# Reshaping a nanobody against a ferritin-like diiron protein

The starting design is a 116-residue nanobody with no settled position on its target, a ferritin-like diiron domain-containing protein from unclassified Elusimicrobiota. Structures and binding effects here are all model predictions, and experiments might tell a different story.

Target, possibly one domain of the protein: MDKMLELLIQAFNMEYEDIFYYLREASFYKTKIKGAEKIVSTFEEFGRMELRHADILAMKIIALGGKAKLTYKPIESIPNMKDVLKKHIESESKMYRIYAELIEICTDRDFKLVLKGIREDEKDHLEKVTYLYKRTKFR

Starting nanobody: QVQLVESGGGLVQPGGRLRLSCAASGFTSSIIVMQWYRQSPGTERELVAAIFILAGITDYGDSVKGRFTISRDNAKTTVYLEMNSLKPEDTATYYCSADTRYSDYWGRGTQVTVSS

Computed backbone of the complex, before any changes:
């Protein structure tokens, strides 16, 4: 399998998985935790952005003759916000690395710019999730 | 057994430099982020620097940005803090931290004292 296509499919699966995590977590916090409006709105925006990223990746995968195949993984129940934030730090870090590699090997100049934009979005997500996590680390 | 061992602390004059090391061993889970925190008596612990292991991205506290550099030795899971242009305000106990998906780990700390 072409390396570019392999990484695109991997990124697509990670983006898709995070859509469900962020939106489910936002819904839970909205109903169960008072004063959580900022984290709820942040997670809702992240879920919407991950959907836009997944769409961009799917279109490119198809254009390269691949299949935008999802590999099902059971969605894990994460009982506390600190561990949820650690999960997202891990996933956002992995996605950032994958986009960095995609950018390095991409020969399509216009798509490389798209990838750079997505990587900046992932960097922003990582920074915001890390800010939230640091506020919980000593509790 | 998980261990984080800090070294490299000491007494240094203002404007001087130090290099702190944190050696991680015994981890069975992947480390997500390694960090340096510091604390002076009567204050809360403050983030100094972080390195996100998978992404390779670094982050710094505002008070040290431009003066301190965090880095990692990929071969040994050792993290470094290069401390330049040290000020009396940097005097603190410096703690290494490593976070996995499941647990947070802390070293015992190493003292840095910046004084004439």

Residues are numbered sequentially along each chain, without an antibody numbering scheme. Every trial is made from, and compared with, the parent, meaning the best design so far.

## Trial 1: phenylalanine 52 to tyrosine, isoleucine 57 to arginine, threonine 100 to isoleucine, serine 103 to glycine

These swaps, two in CDR2 and two in CDR3, seem to diminish predicted affinity. Neither parent nor variant docks convincingly, so contacts cannot explain the loss, and no single swap can be blamed.

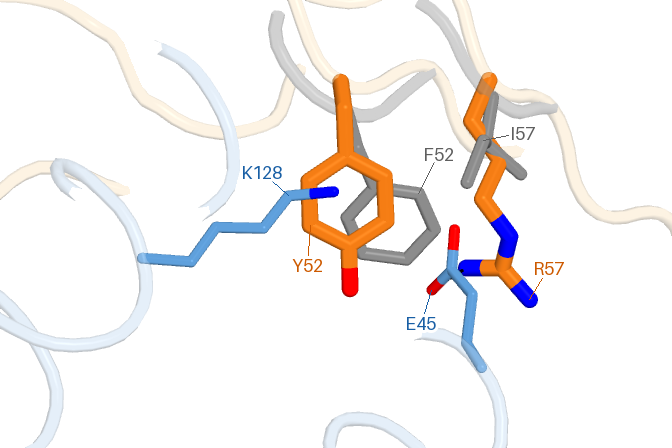
Phenylalanine 52 to tyrosine and isoleucine 57 to arginine near target Glu45 and Lys128, with the old binder laid onto the new pose, old side chains gray, new ones orange and target residues blue. Throughout, dashed lines are the polar contacts of just the one model drawn; the text goes by what most predictions agree on, which may be fewer bonds.

## Trial 2: arginine 101 to tryptophan

In this variant, predicted recognition of the target is poorer. A flexible positive side chain in CDR3 becomes a large aromatic one, but the pose stays uncertain and offers no explanation.

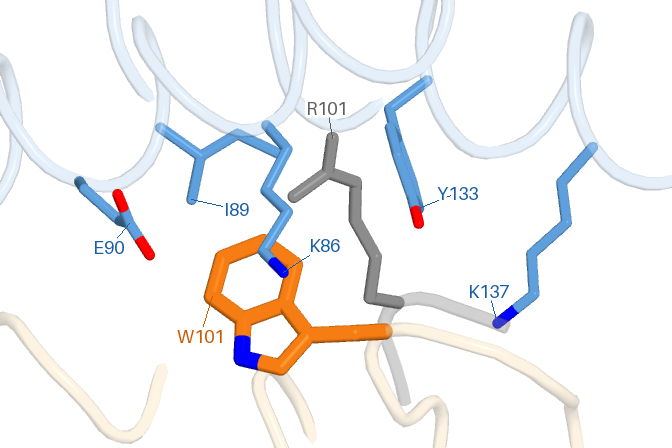
Arginine 101 to tryptophan, with the old binder laid onto the new pose beside target Lys86, Ile89, Glu90, Tyr133 and Lys137.

## Trial 3: phenylalanine 52 to serine, isoleucine 57 to valine, arginine 101 to tyrosine, serine 103 to leucine

With these four in place, modelled binding is weaker than the parent's. CDR2 loses bulk and CDR3 becomes more hydrophobic, again without a reliable interface to interpret.

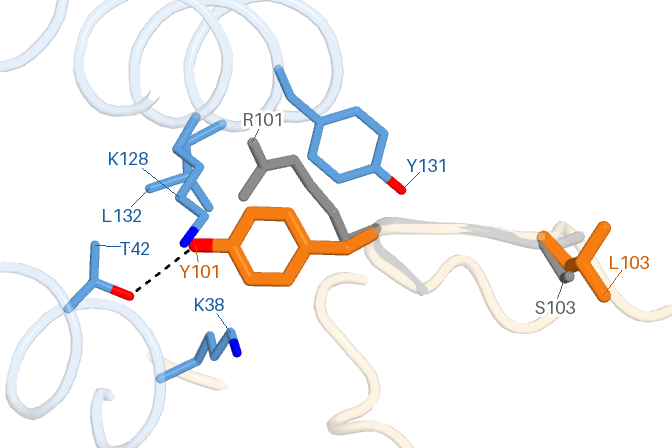
Arginine 101 to tyrosine and serine 103 to leucine, with the old binder laid onto the new pose near target Lys38, Thr42, Lys128, Tyr131 and Leu132.

## Trial 4: aspartate 104 to leucine

This swap seems to hurt computed binding. It takes a negative charge out of CDR3, though with no dependable pose we cannot assign that charge a partner. The starting design remains the parent.

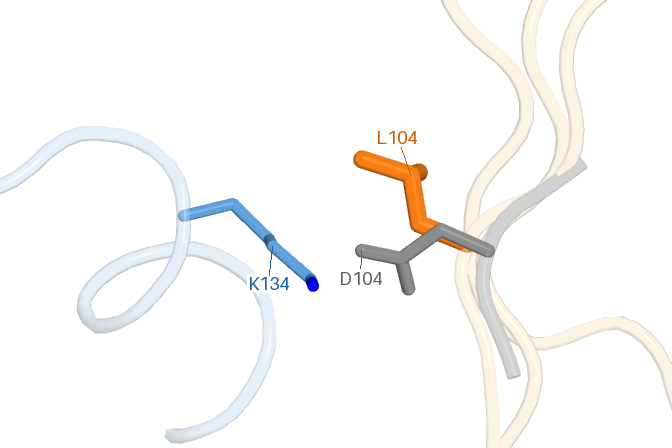
Aspartate 104 to leucine, with the old binder laid onto the new pose near target Lys134.

## Trial 5: arginine 101 to glutamate, serine 103 to glycine

Predicted affinity increases greatly, and the pair is carried forward. The nanobody now has a defined pose, with its Glu101 resting against target Lys87 and its Gly103 making no lasting contact.

A more negative CDR3 may suit this lysine-rich surface, or glycine may let the loop bend into a useful shape. The trial cannot separate the two, and glycine 103 was also part of the unsuccessful set in trial 1.

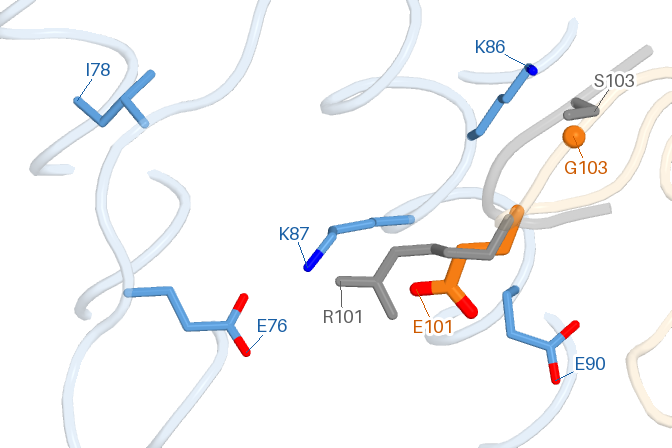
Arginine 101 to glutamate and serine 103 to glycine, with target Glu76, Ile78, Lys86, Lys87 and Glu90.

## Trial 6: aspartate 99 to proline

Put simply, the binder is predicted to stick far less tightly. In the parent, CDR3's Asp99 hydrogen-bonds to target Tyr133 and forms a salt bridge with target Lys137. Proline can do neither, and it also restricts the backbone. Either effect could explain why the variant loses its defined pose.

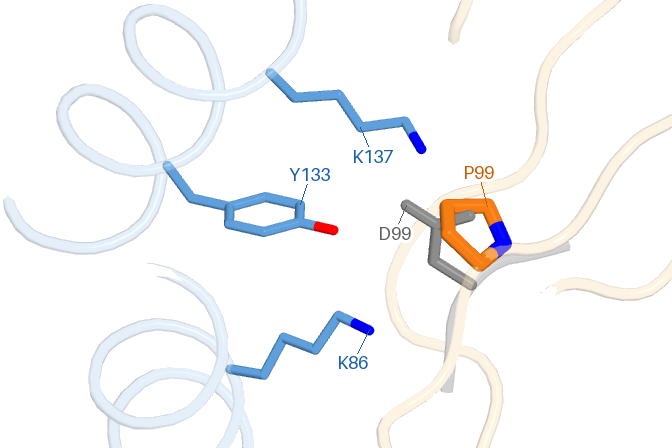
Aspartate 99 to proline, laid onto the parent's pose with target Lys86, Tyr133 and Lys137.

## Trial 7: aspartate 59 to arginine

This swap seems to diminish modelled affinity sharply. The parent's Asp59, in CDR2, lies against target Lys134, whereas the variant has no trustworthy placement. Putting a positive charge beside that lysine is probably unfavorable.

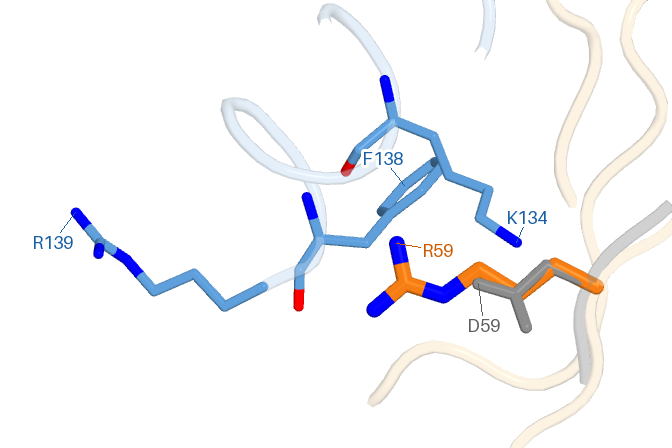
Aspartate 59 to arginine, laid onto the parent's pose with target Lys134, Phe138 and Arg139.

## Trial 8: threonine 100 to alanine

In this variant, computed recognition is better, and it becomes the parent. Binder residue 100 hydrogen-bonds to target Lys86 through its backbone both before and after, so that bond does not need the threonine side chain. Elsewhere, binder Leu54 gains contact with target Ile89, while binder Glu101 leaves target Lys87. Trimming the branched side chain may let the loops settle more comfortably.

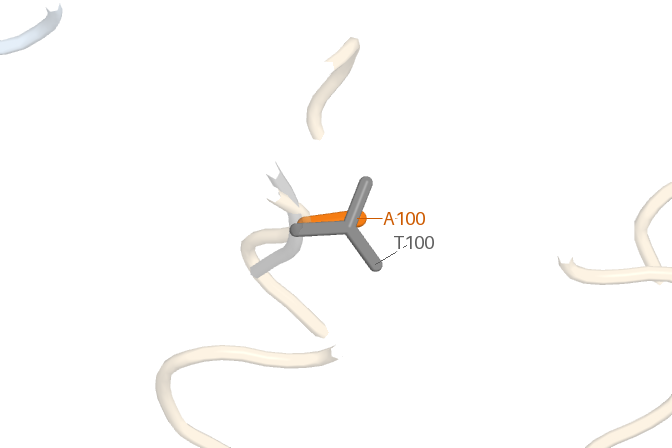
Threonine 100 to alanine, with no target residue close enough to be drawn.

## Trial 9: valine 33 to alanine, aspartate 104 to serine

With both in place, predicted binding is much weaker than the parent's, and the pose becomes uncertain. Val33, in CDR1, only grazes target Tyr133 in the parent, while binder Asp104 forms salt bridges with target Lys82 and Lys86. Losing that charge is the likelier cause, although the smaller residue at 33 may contribute.

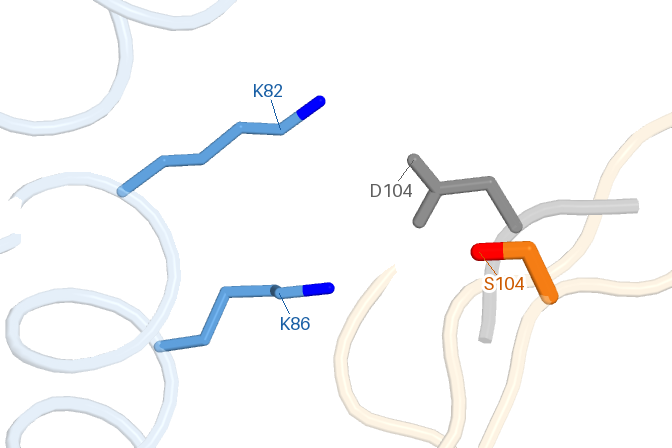
Aspartate 104 to serine, with target Lys82 and Lys86.

## Trial 10: phenylalanine 52 to tyrosine, leucine 54 to phenylalanine, glutamate 101 to arginine, tyrosine 102 to histidine

This set seems to help modelled binding, and all four swaps are kept. The parent's Glu101 sits against target Glu90, pressing like charges together. Arg101, the original residue, instead forms salt bridges with target Glu76 and Glu90 and lies along Lys86 and Lys87. Evidently the defined pose does not require glutamate here.

In CDR2, Tyr52 keeps the phenylalanine's contacts with target Thr130, Tyr133 and Lys134 but loses Phe138, as do binder Gln35 and Ala50. Binder Phe54 stays on target Ser93 and exchanges Ile89 for Leu126. Binder residue 102 has no consistent contact either way. The improved charge pairing is an attractive explanation, but it is not tested alone.

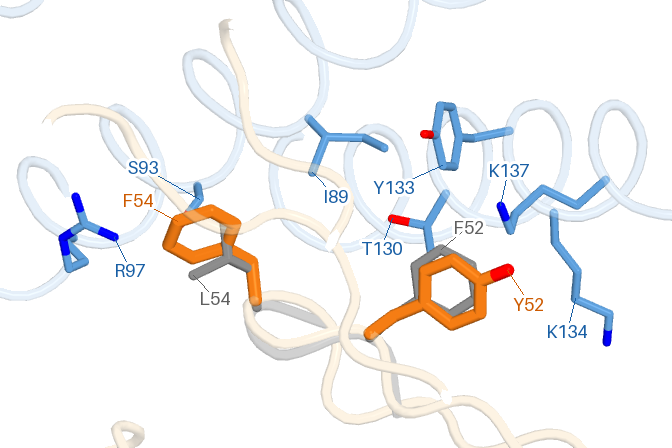
Phenylalanine 52 to tyrosine and leucine 54 to phenylalanine, with target Ile89, Ser93, Arg97, Thr130, Tyr133, Lys134 and Lys137.

## Trial 11: alanine 55 to proline

Computed affinity decreases steeply relative to the parent. Ala55, in CDR2, touches target Leu126 and Thr130, and proline retains only Leu126. That modest change hardly explains so large a drop, so proline may also be straining the loop.

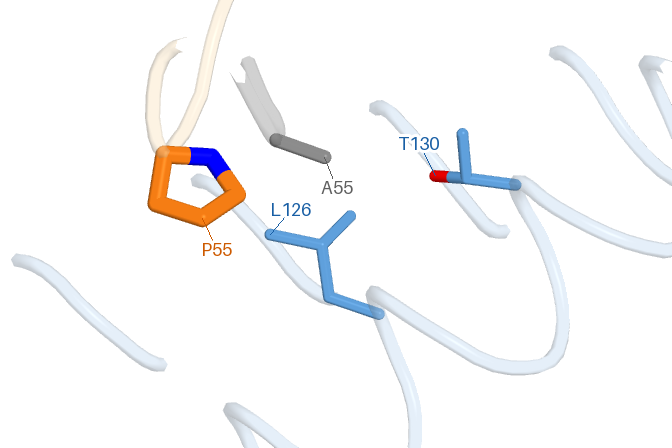
Alanine 55 to proline, with target Leu126 and Thr130.

## Trial 12: phenylalanine 54 to tryptophan, with isoleucine 57, aspartate 59 and aspartate 104 each to tyrosine

Put simply, this binder is expected to hold the target far less tightly, and it has no reliable pose. The parent's Phe54 contacts target Ser93 and Leu126, and its Ile57 contacts Thr130, so larger rings may crowd these spots. The other tyrosines remove salt bridges, from binder Asp59 to target Lys134 and from binder Asp104 to target Lys82 and Lys86. Bulk and lost charge could both contribute.

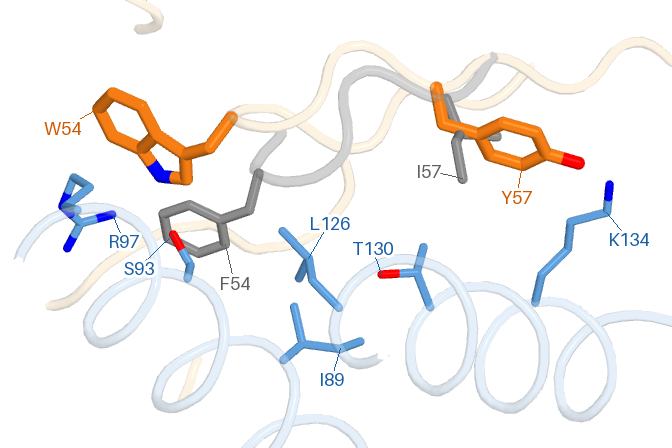
Phenylalanine 54 to tryptophan and isoleucine 57 to tyrosine, laid onto the parent's pose with target Ile89, Ser93, Arg97, Leu126, Thr130 and Lys134.

## Trial 13: aspartate 59 to glycine

This swap seems to lower predicted affinity. Glycine gives up the salt bridge to target Lys134 and the contact with Phe138, and the nanobody shifts. Binder Ile32 reaches target Glu90, and binder Tyr52 moves off Tyr133 to touch Ile89 and Leu126. Binder Ser30 and Leu47 lose their packing against target Glu90 and Phe138, respectively. The new contacts apparently fail to compensate.

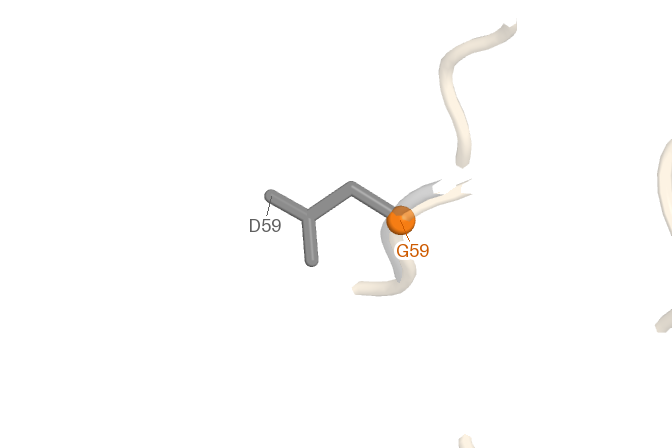
Aspartate 59 to glycine, with the old binder laid onto the new pose and no target residue near enough to draw.

## Trial 14: aspartate 59 to phenylalanine

In this variant, modelled recognition is poorer. The ring finds no stable partner, the pose shifts much as it does with glycine, and binder Gln35 loses a hydrogen bond to target Lys137. Since tiny, aromatic and positive replacements all fare worse, the aspartate's negative charge is probably what matters.

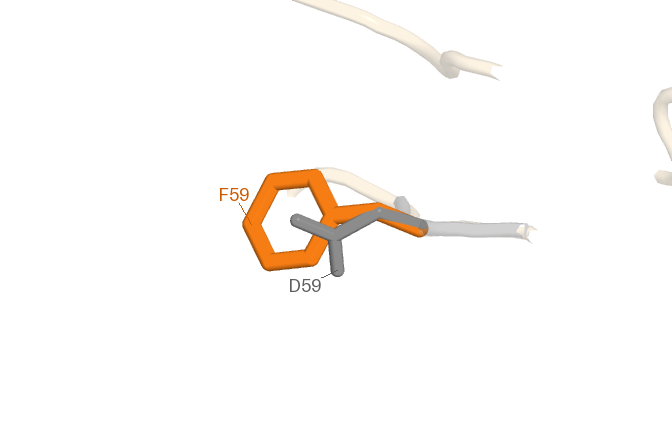
Aspartate 59 to phenylalanine, with the old binder laid onto the new pose and no target residue near enough to draw.

## Trial 15: valine 33 to methionine

With methionine in place, predicted binding is stronger than the parent's, and the swap is kept. Where valine merely brushes target Tyr133, the longer, flexible side chain packs against both Tyr133 and Ile89.

The pose shifts here too. Binder Ile32 gains target Glu90 and binder Tyr52 gains Ile89 and Leu126, while the Ser30 and Leu47 packing and the Gln35 hydrogen bond are lost. A similar shift accompanies poorer results in trials 13 and 14, so the benefit more likely comes from methionine's own hydrophobic packing.

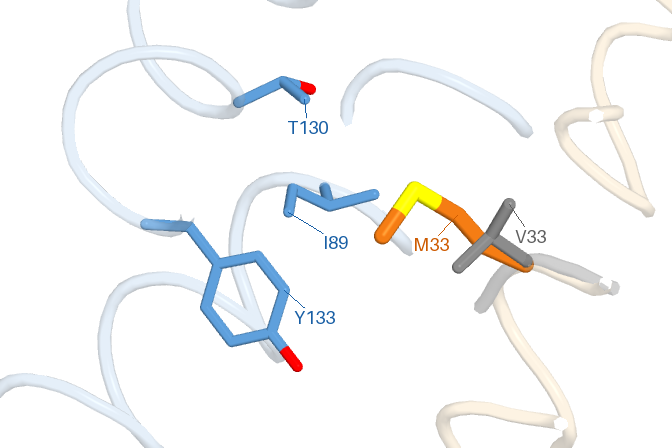
Valine 33 to methionine, with the old binder laid onto the new pose beside target Ile89, Thr130 and Tyr133.

## The resulting design

The trial 15 variant is the best overall, with a confidently modelled interface and far better predicted binding than the start. It carries Met33, Tyr52, Phe54, Ala100, His102 and Gly103, with position 101 back to arginine.

Final nanobody: QVQLVESGGGLVQPGGRLRLSCAASGFTSSIIMMQWYRQSPGTERELVAAIYIFAGITDYGDSVKGRFTISRDNAKTTVYLEMNSLKPEDTATYYCSADARHGDYWGRGTQVTVSS

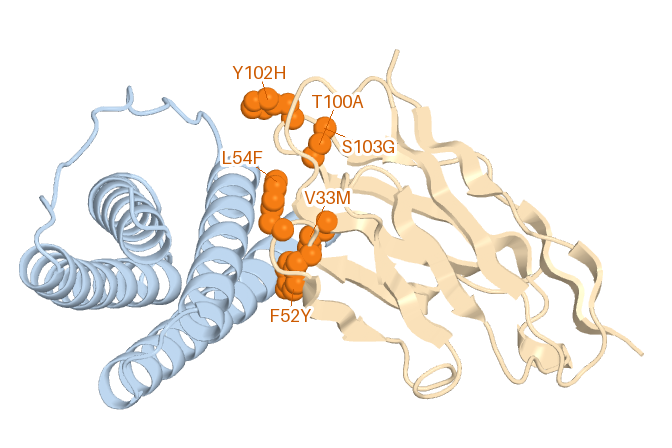
The final complex, with the target pale blue, the binder pale orange and side chains that differ from the start as orange spheres.

## What this target wants

The predictions favor a binder that covers the helical surface around target Ile89, Leu126 and Tyr133 with hydrophobic side chains and matches the charges beside it. Binder Ile32, Met33 and Tyr52 converge on target Ile89, with Tyr52 also hydrogen-bonding to Thr130. Binder Phe54, Ala55 and Ile57 extend the cover across target Ser93, Lys94, Tyr96 and Lys123.

In CDR3, the models favor aspartate at 99 for target Tyr133 and Lys137, aspartate at 104 for Lys82 and Lys86, and arginine at 101 for Glu76 and Glu90. Binder Ser30 also hydrogen-bonds to Glu90. A small residue suits position 100, whose backbone engages target Lys86. Aspartate is preferred at 59, although it is not among the final pose's contacts and its replacements were tested before that shift.

The predictions argue against proline at 55 or 99, against removing the aspartates at 59, 99 or 104, and, less certainly, against loading CDR2 with several larger aromatics at once.